# Exploring a minibinder for a universal stress protein

The binder covers a strand near the C-terminus of a universal stress protein from Sphaerotilaceae, along with neighbouring helices, loops and the N-terminus. It is an 80-residue minibinder whose second strand pairs with that target strand. All structures and binding outcomes here are computed, with none measured.

Target sequence: MYRNILVPLDGSETALRGLREALRLAEHRPSTLHLLHVLADYPLMVEMSRGVDFEVSRQRLRQHGAQVLAVGERLAAQAGIECRSTVCEAQGQRVADLIVAEARQQHCGLIVIGSHGRRGVGHALLGSDAELVARLAPMPVLLVKGASDSGHAE

Starting binder: MRRKRRFRVIVLRARGKDSDEPAPPAEILFNLDSDYFSPEDVEEFIEHYRRLFRTDPEYPGPASFEIEVEEVEFEVEEED

Each step makes substitutions in the best design so far and is compared with it.

## Step 1: I28A

Q: Would ordering I28A give me a better binder?

A: Yes, a better one is predicted, and A28 is kept. On the binder's second strand, isoleucine rests against target P140 and L142, whereas alanine only grazes V141 and L142. Less bulk may let the paired strands settle together more comfortably.

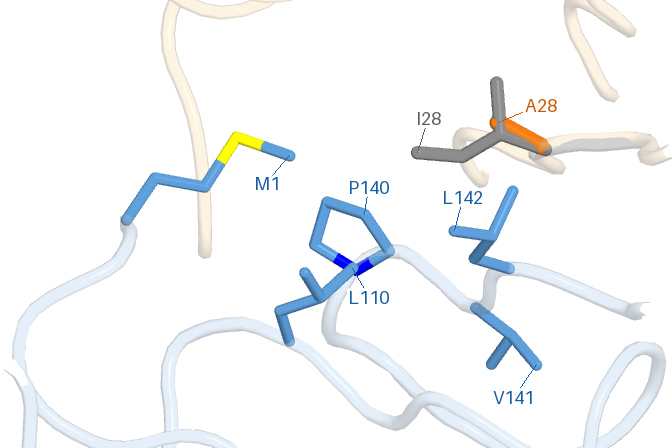
I28A near target P140, V141 and L142, with the old side chain gray, the new one orange and target residues blue. The close-ups each come from a single predicted structure, whose polar contacts are dashed; the text counts only contacts that most of the models share.

## Step 2: P24E and D41E

Q: Tell me plainly, do P24E and D41E help or harm binding?

A: Neither, the prediction says, so neither is kept. Second-strand position 24 trades a faint touch on target K145 for contact with A147, while helix position 41 loosens against target M1. These small changes may cancel.

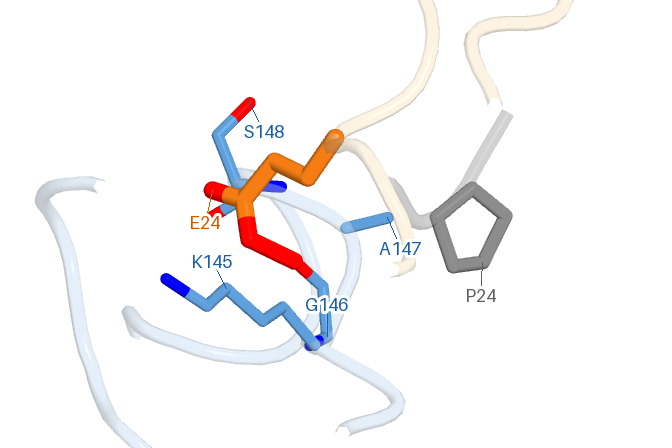
P24E near target K145 and A147.

## Step 3: E27N and F30Y

Q: Could you let me know whether E27N with F30Y tends to improve or spoil binding?

A: The pair is predicted to spoil it badly and is dropped. Binder E27 normally makes a backbone hydrogen bond with target L143 and a salt bridge with K145, while binder F30 covers target M1 and P140. The variant cannot be placed reliably. Asparagine's weaker strand preference or tyrosine's added hydroxyl could be responsible.

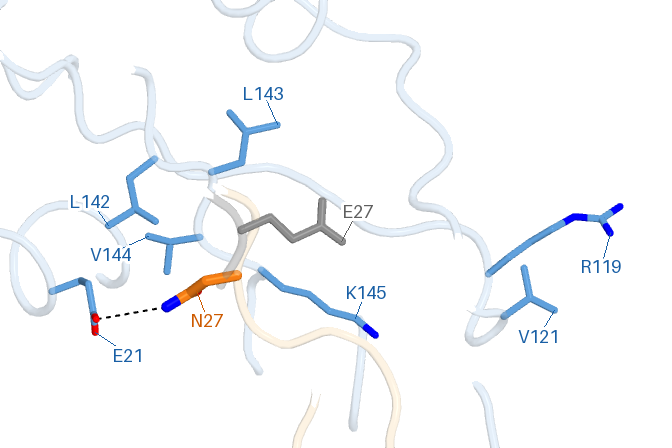
E27N near target L143 and K145.

## Step 4: E27P and D41A

Q: If the E27P, D41A variant were built, would it beat the best design so far?

A: No, it is expected to fall far short, with no dependable binding position. Proline lacks the backbone NH used in strand pairing, so it plausibly disrupts the bond to target L143. Shortening binder D41, which contacts target M1, may also contribute.

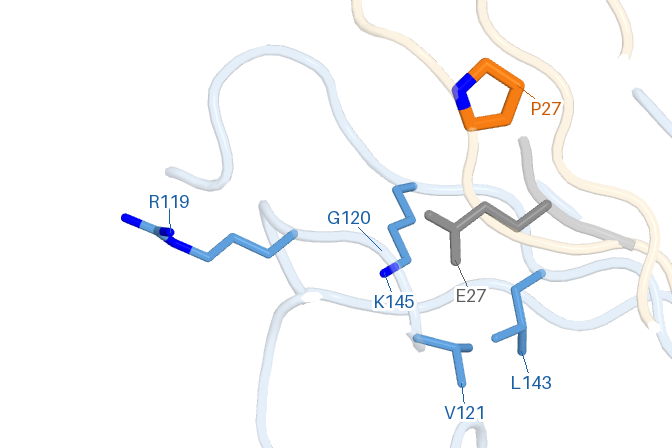
E27P laid onto the earlier design's pose, near target L143 and K145.

## Step 5: P24F and E27Q

Q: Please excuse the basic question, but what do P24F and E27Q do to affinity?

A: They raise predicted affinity, and both are carried forward. Where proline only brushes target K145, binder F24 lies against target E21. Binder Q27 gives up the K145 salt bridge but keeps the backbone bond to target L143, and binder A28 meets target L142 more fully. The ring's added surface may help, though its effect is not isolated.

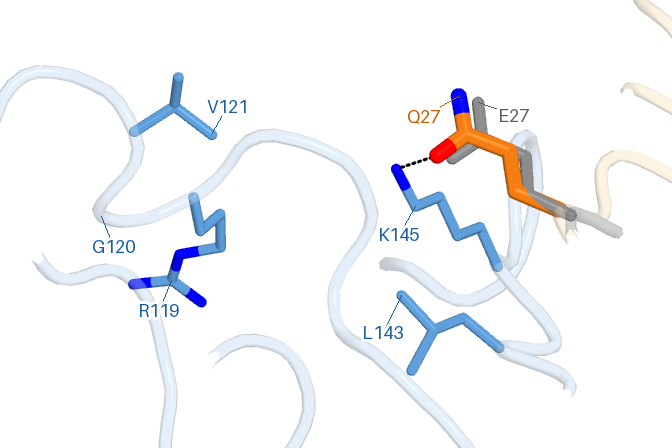
E27Q near target L143 and K145.

## Step 6: Q27E and P62G

Q: Would you estimate that Q27E with P62G improves, impairs or maintains binding?

A: It likely maintains predicted binding, and Q27 stays. Glutamate restores the salt bridge to target K145 alongside the L143 backbone bond, and binder loop position 62 makes no lasting contact either way. An exposed salt bridge may barely repay the cost of displacing water.

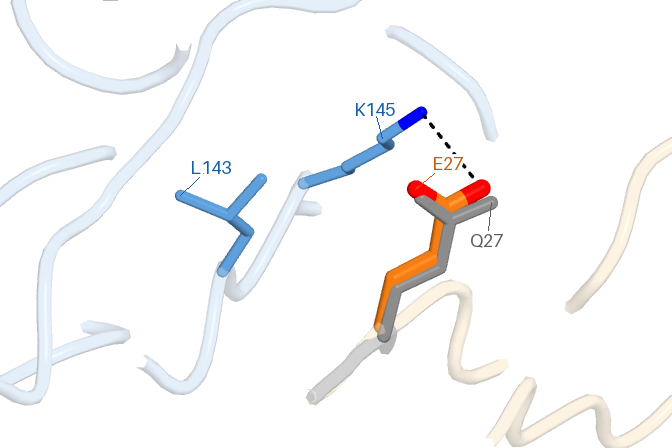
Q27E near target L143 and K145.

## Step 7: K4R and P25D

Q: Would ordering K4R with P25D get me a better binder?

A: Yes, by prediction, and both are adopted. First-strand position 4 stays clear of the target. Binder D25 keeps proline's backbone bond and contact with target K145 but loses A147; binder D56 also loses its salt bridge to target R24. The contacts do not explain the gain, though an acid near lysine could be favorable.

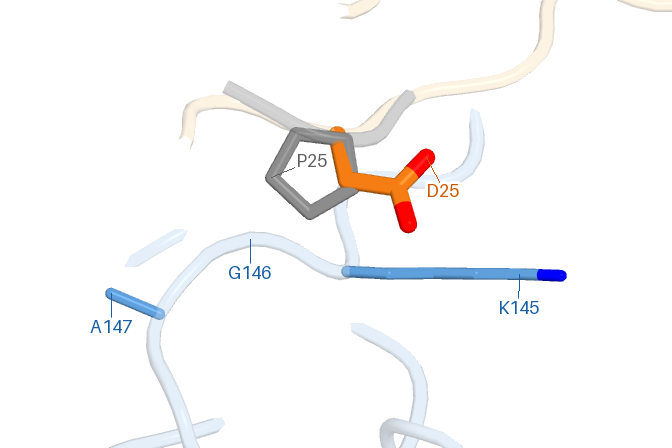
P25D near target K145 and A147.

## Step 8: A14L and Q27E

Q: Plainly, do A14L and Q27E help or harm?

A: Neither, really, in the model, so the design is unchanged. First-strand position 14 makes no regular target contact with either side chain. Binder E27 again bridges to target K145 without evident benefit.

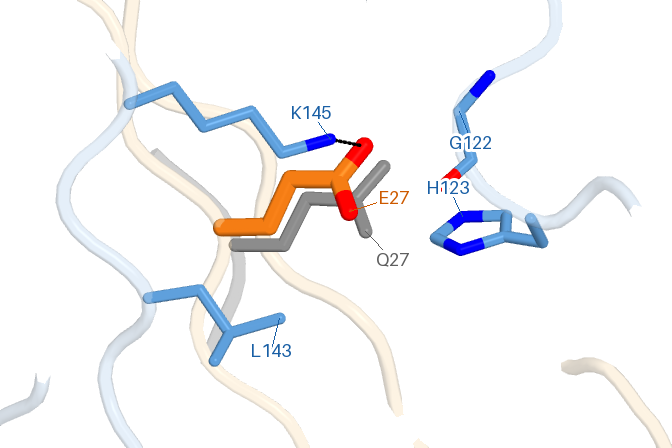
Q27E near target H123, L143 and K145.

## Step 9: R3K and F45T

Q: Do R3K and F45T tend to improve or spoil binding?

A: They seem to do neither in the prediction and are left out. Binder position 3 remains out of contact. In the binder's helix, F45 only skims target M1, Y2 and L142, while threonine hydrogen-bonds to Y2. The ring appears replaceable here.

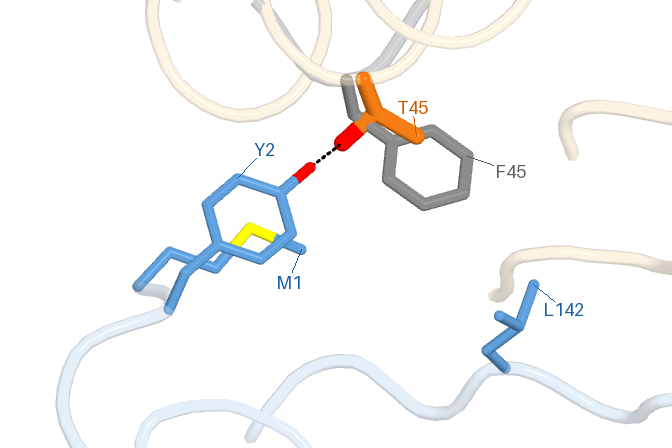
F45T near target M1, Y2 and L142.

## Step 10: Y59F and G61D

Q: If built, would Y59F with G61D beat the best design so far?

A: Probably not; they are modelled as even, so the pair is set aside. Neither binder loop position starts with a stable target contact, and afterward F59 merely grazes target R24.

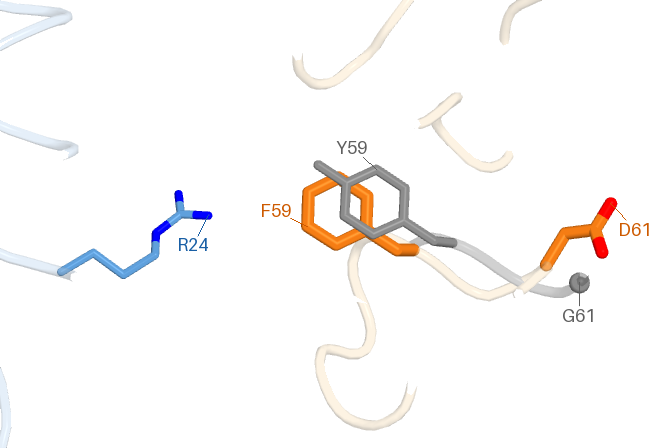
Y59F and G61D, with target R24.

## Step 11: R5S and F45G

Q: What do R5S and F45G do to affinity?

A: They reduce predicted affinity and are discarded. First-strand R5 hydrogen-bonds to the backbone of target R135 and L136, and the much shorter serine loses both bonds. Binder G45 retains only a faint touch on target Y2. Because threonine is tolerated at 45, the lost arginine is a suspect, but glycine could also weaken the helix.

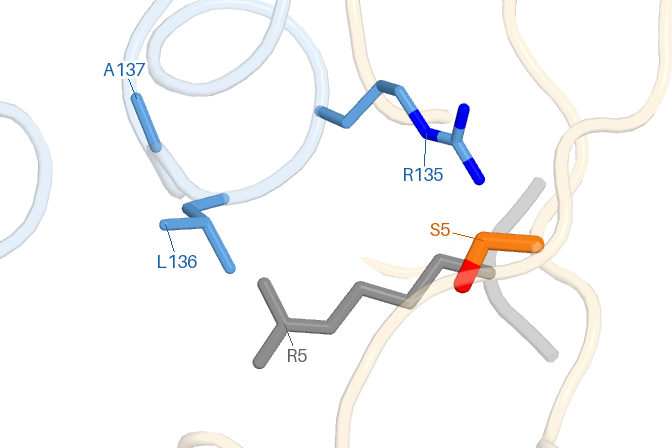
R5S near target R135 and L136.

## Step 12: F37I and E44D

Q: What is your estimate for F37I with E44D: improved, impaired or maintained binding?

A: Maintained, by computation, and neither is retained. Isoleucine in the binder's loop covers target P140 as phenylalanine does. In the helix, the shorter D44 loses glutamate's hydrogen bond to target Y2 and salt bridge to R29, suggesting these links are dispensable.

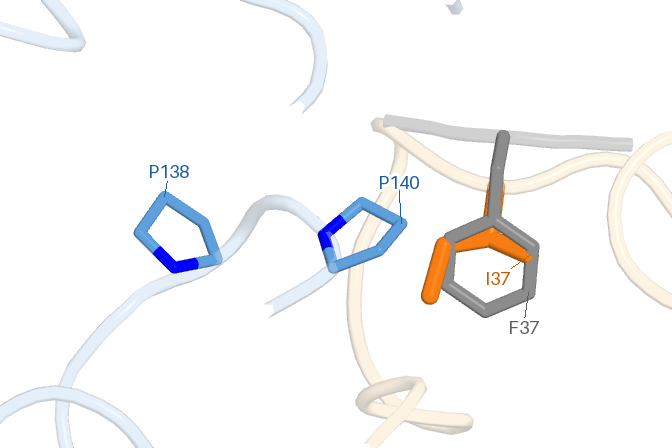
F37I near target P138 and P140.

## Step 13: L12Q and A28L

Q: Would ordering L12Q with A28L give me a better binder?

A: No, a far worse one is predicted, so both are rejected. First-strand position 12 loses its light touch on target L142, while L28 presses on target M1 and L142, going beyond alanine's glancing contact. The binder shifts, losing its R5 and F7 contacts around target R135. Crowding at 28 is plausible, though Q12 might disturb the fold.

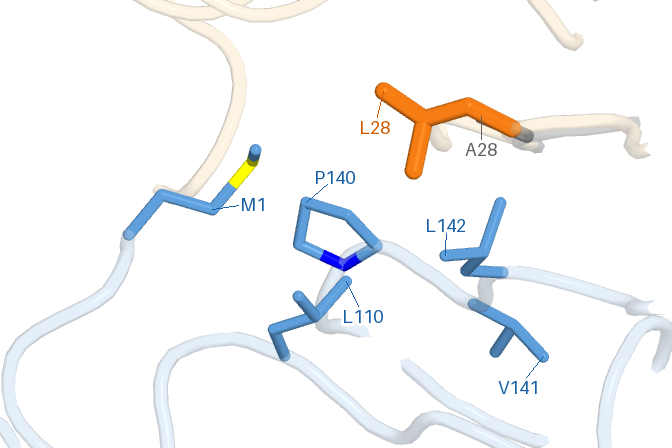
A28L near target M1, P140 and L142.

## Step 14: A23I and Q27E

Q: In plain terms, do A23I and Q27E help or harm?

A: Neither, as modelled, and the design stands. Second-strand position 23 loses a marginal contact with target A147. Salt bridges return from binder E27 to target K145 and binder D56 to target R24, yet apparently add little.

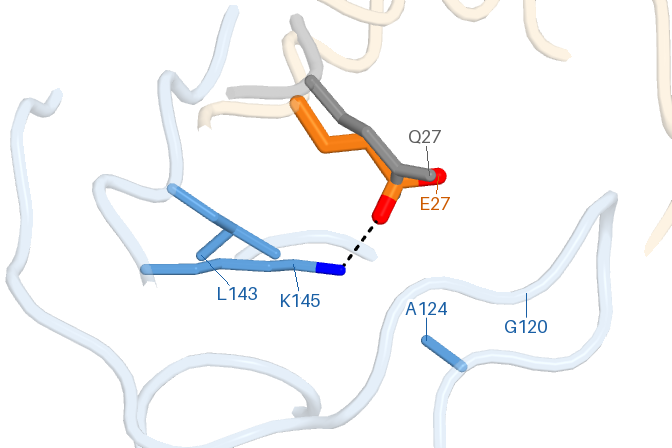
Q27E near target A124, L143 and K145.

## Step 15: Y59F and E78V

Q: Could you tell me whether Y59F with E78V tends to improve or spoil binding?

A: It is predicted to improve it, and both are kept. Binder position 59 has no lasting contact before or after. Third-strand position 78, previously clear of the target, now lightly meets target R94 and L136, and binder R5 settles against L136. Since step 10, which includes Y59F, comes out even, the nonpolar, strand-favoring valine is the likelier contributor.

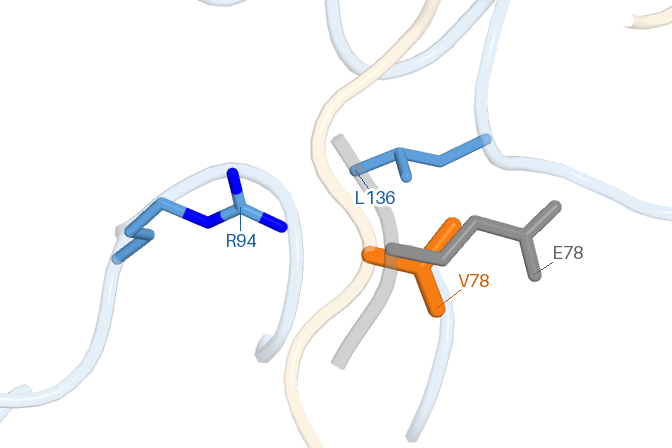
E78V near target R94 and L136.

## Step 16: L29F and P39E

Q: Assuming L29F with P39E were built, would it beat the best design so far?

A: Probably not; a tie is predicted, so neither is taken up. Like leucine, second-strand F29 rests on target A134 and L143 and keeps the backbone bond to V141, suggesting room for either hydrophobic side chain. Helix position 39 stays off the target.

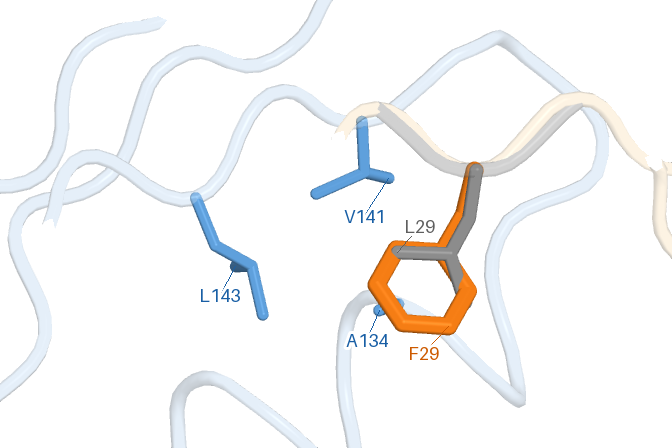
L29F near target A134, V141 and L143.

## Step 17: A28L and F74Q

Q: Another basic question: what do A28L and F74Q do to affinity?

A: They sharply reduce predicted affinity and are dropped. Binder L28 pushes against target P140, V141 and L142, where alanine makes little contact. Third-strand Q74 still lies on target R135 but lacks phenylalanine's ring. Either could hurt, although a second large loss with L28 points toward crowding.

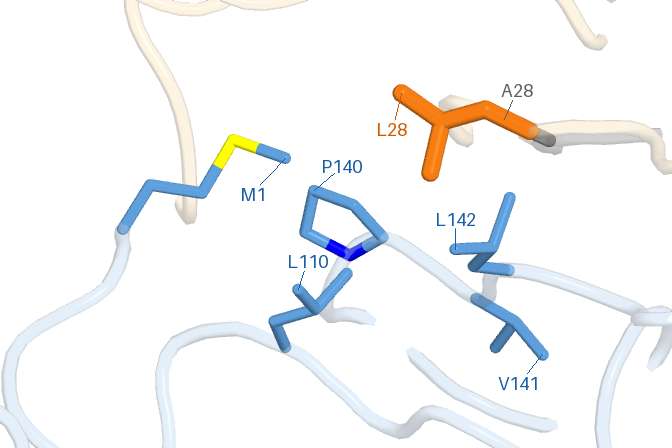
A28L near target P140, V141 and L142.

## Step 18: S34I and E77A

Q: Can you estimate whether S34I with E77A improves, impairs or maintains binding?

A: It likely impairs predicted binding and is not adopted. In the binder's loop, isoleucine still touches target P138 but cannot make serine's hydrogen bond to its backbone. Third-strand A77 preserves the backbone bond to target R94, while binder R5 loses its packing against target L136. The missing hydroxyl is a reasonable, unproven explanation.

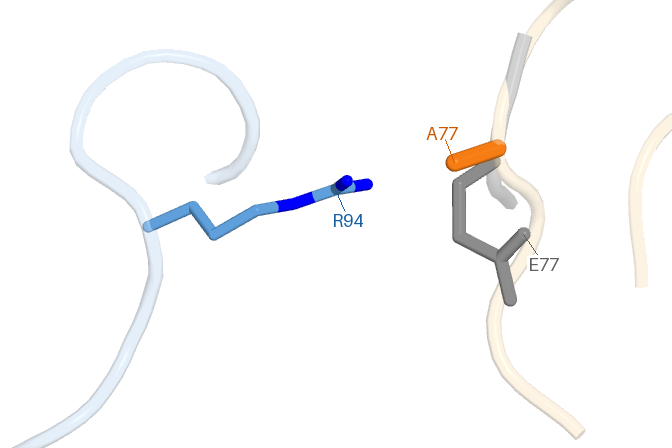
E77A near target R94.

## The final design

The best design overall comes from step 15 and is predicted to bind far better than the start, with a confidently modelled interface. It carries K4R, P24F, P25D, E27Q, I28A, Y59F and E78V.

Final binder: MRRRRRFRVIVLRARGKDSDEPAFDAQALFNLDSDYFSPEDVEEFIEHYRRLFRTDPEFPGPASFEIEVEEVEFEVEVED

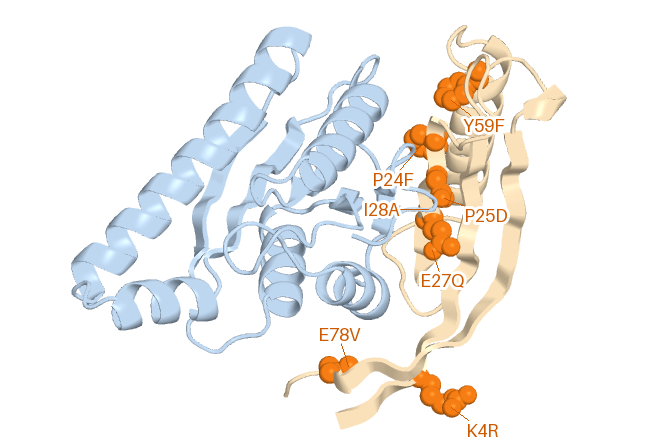
The final complex, with the target pale blue, the binder pale orange and side chains that differ from the start as orange spheres.

## What this target wants

The predictions favor an intact strand pairing, with binder positions 25, 27 and 29 bonded to the backbone of target K145, L143 and V141. Position 27 accepts glutamine or glutamate, 28 does best with a small side chain, and 29 takes leucine or phenylalanine against target A134 and L143.

Around that strand, the favored designs place nonpolar binder side chains at 30 and 37 over target P140, F24 against target E21, F7 and F74 along target R135, and V78 near target L136. They also retain binder R5 and S34, which hydrogen-bond to the target backbone.

The predictions argue against bulk at binder position 28, proline or asparagine at 27, and removing the hydrogen-bonding groups at 5 and 34. Apart from the benefit of alanine at 28, these lessons rest on paired substitutions and remain tentative. Exposed salt bridges to target K145, R24 and R29 appear to offer little predicted gain.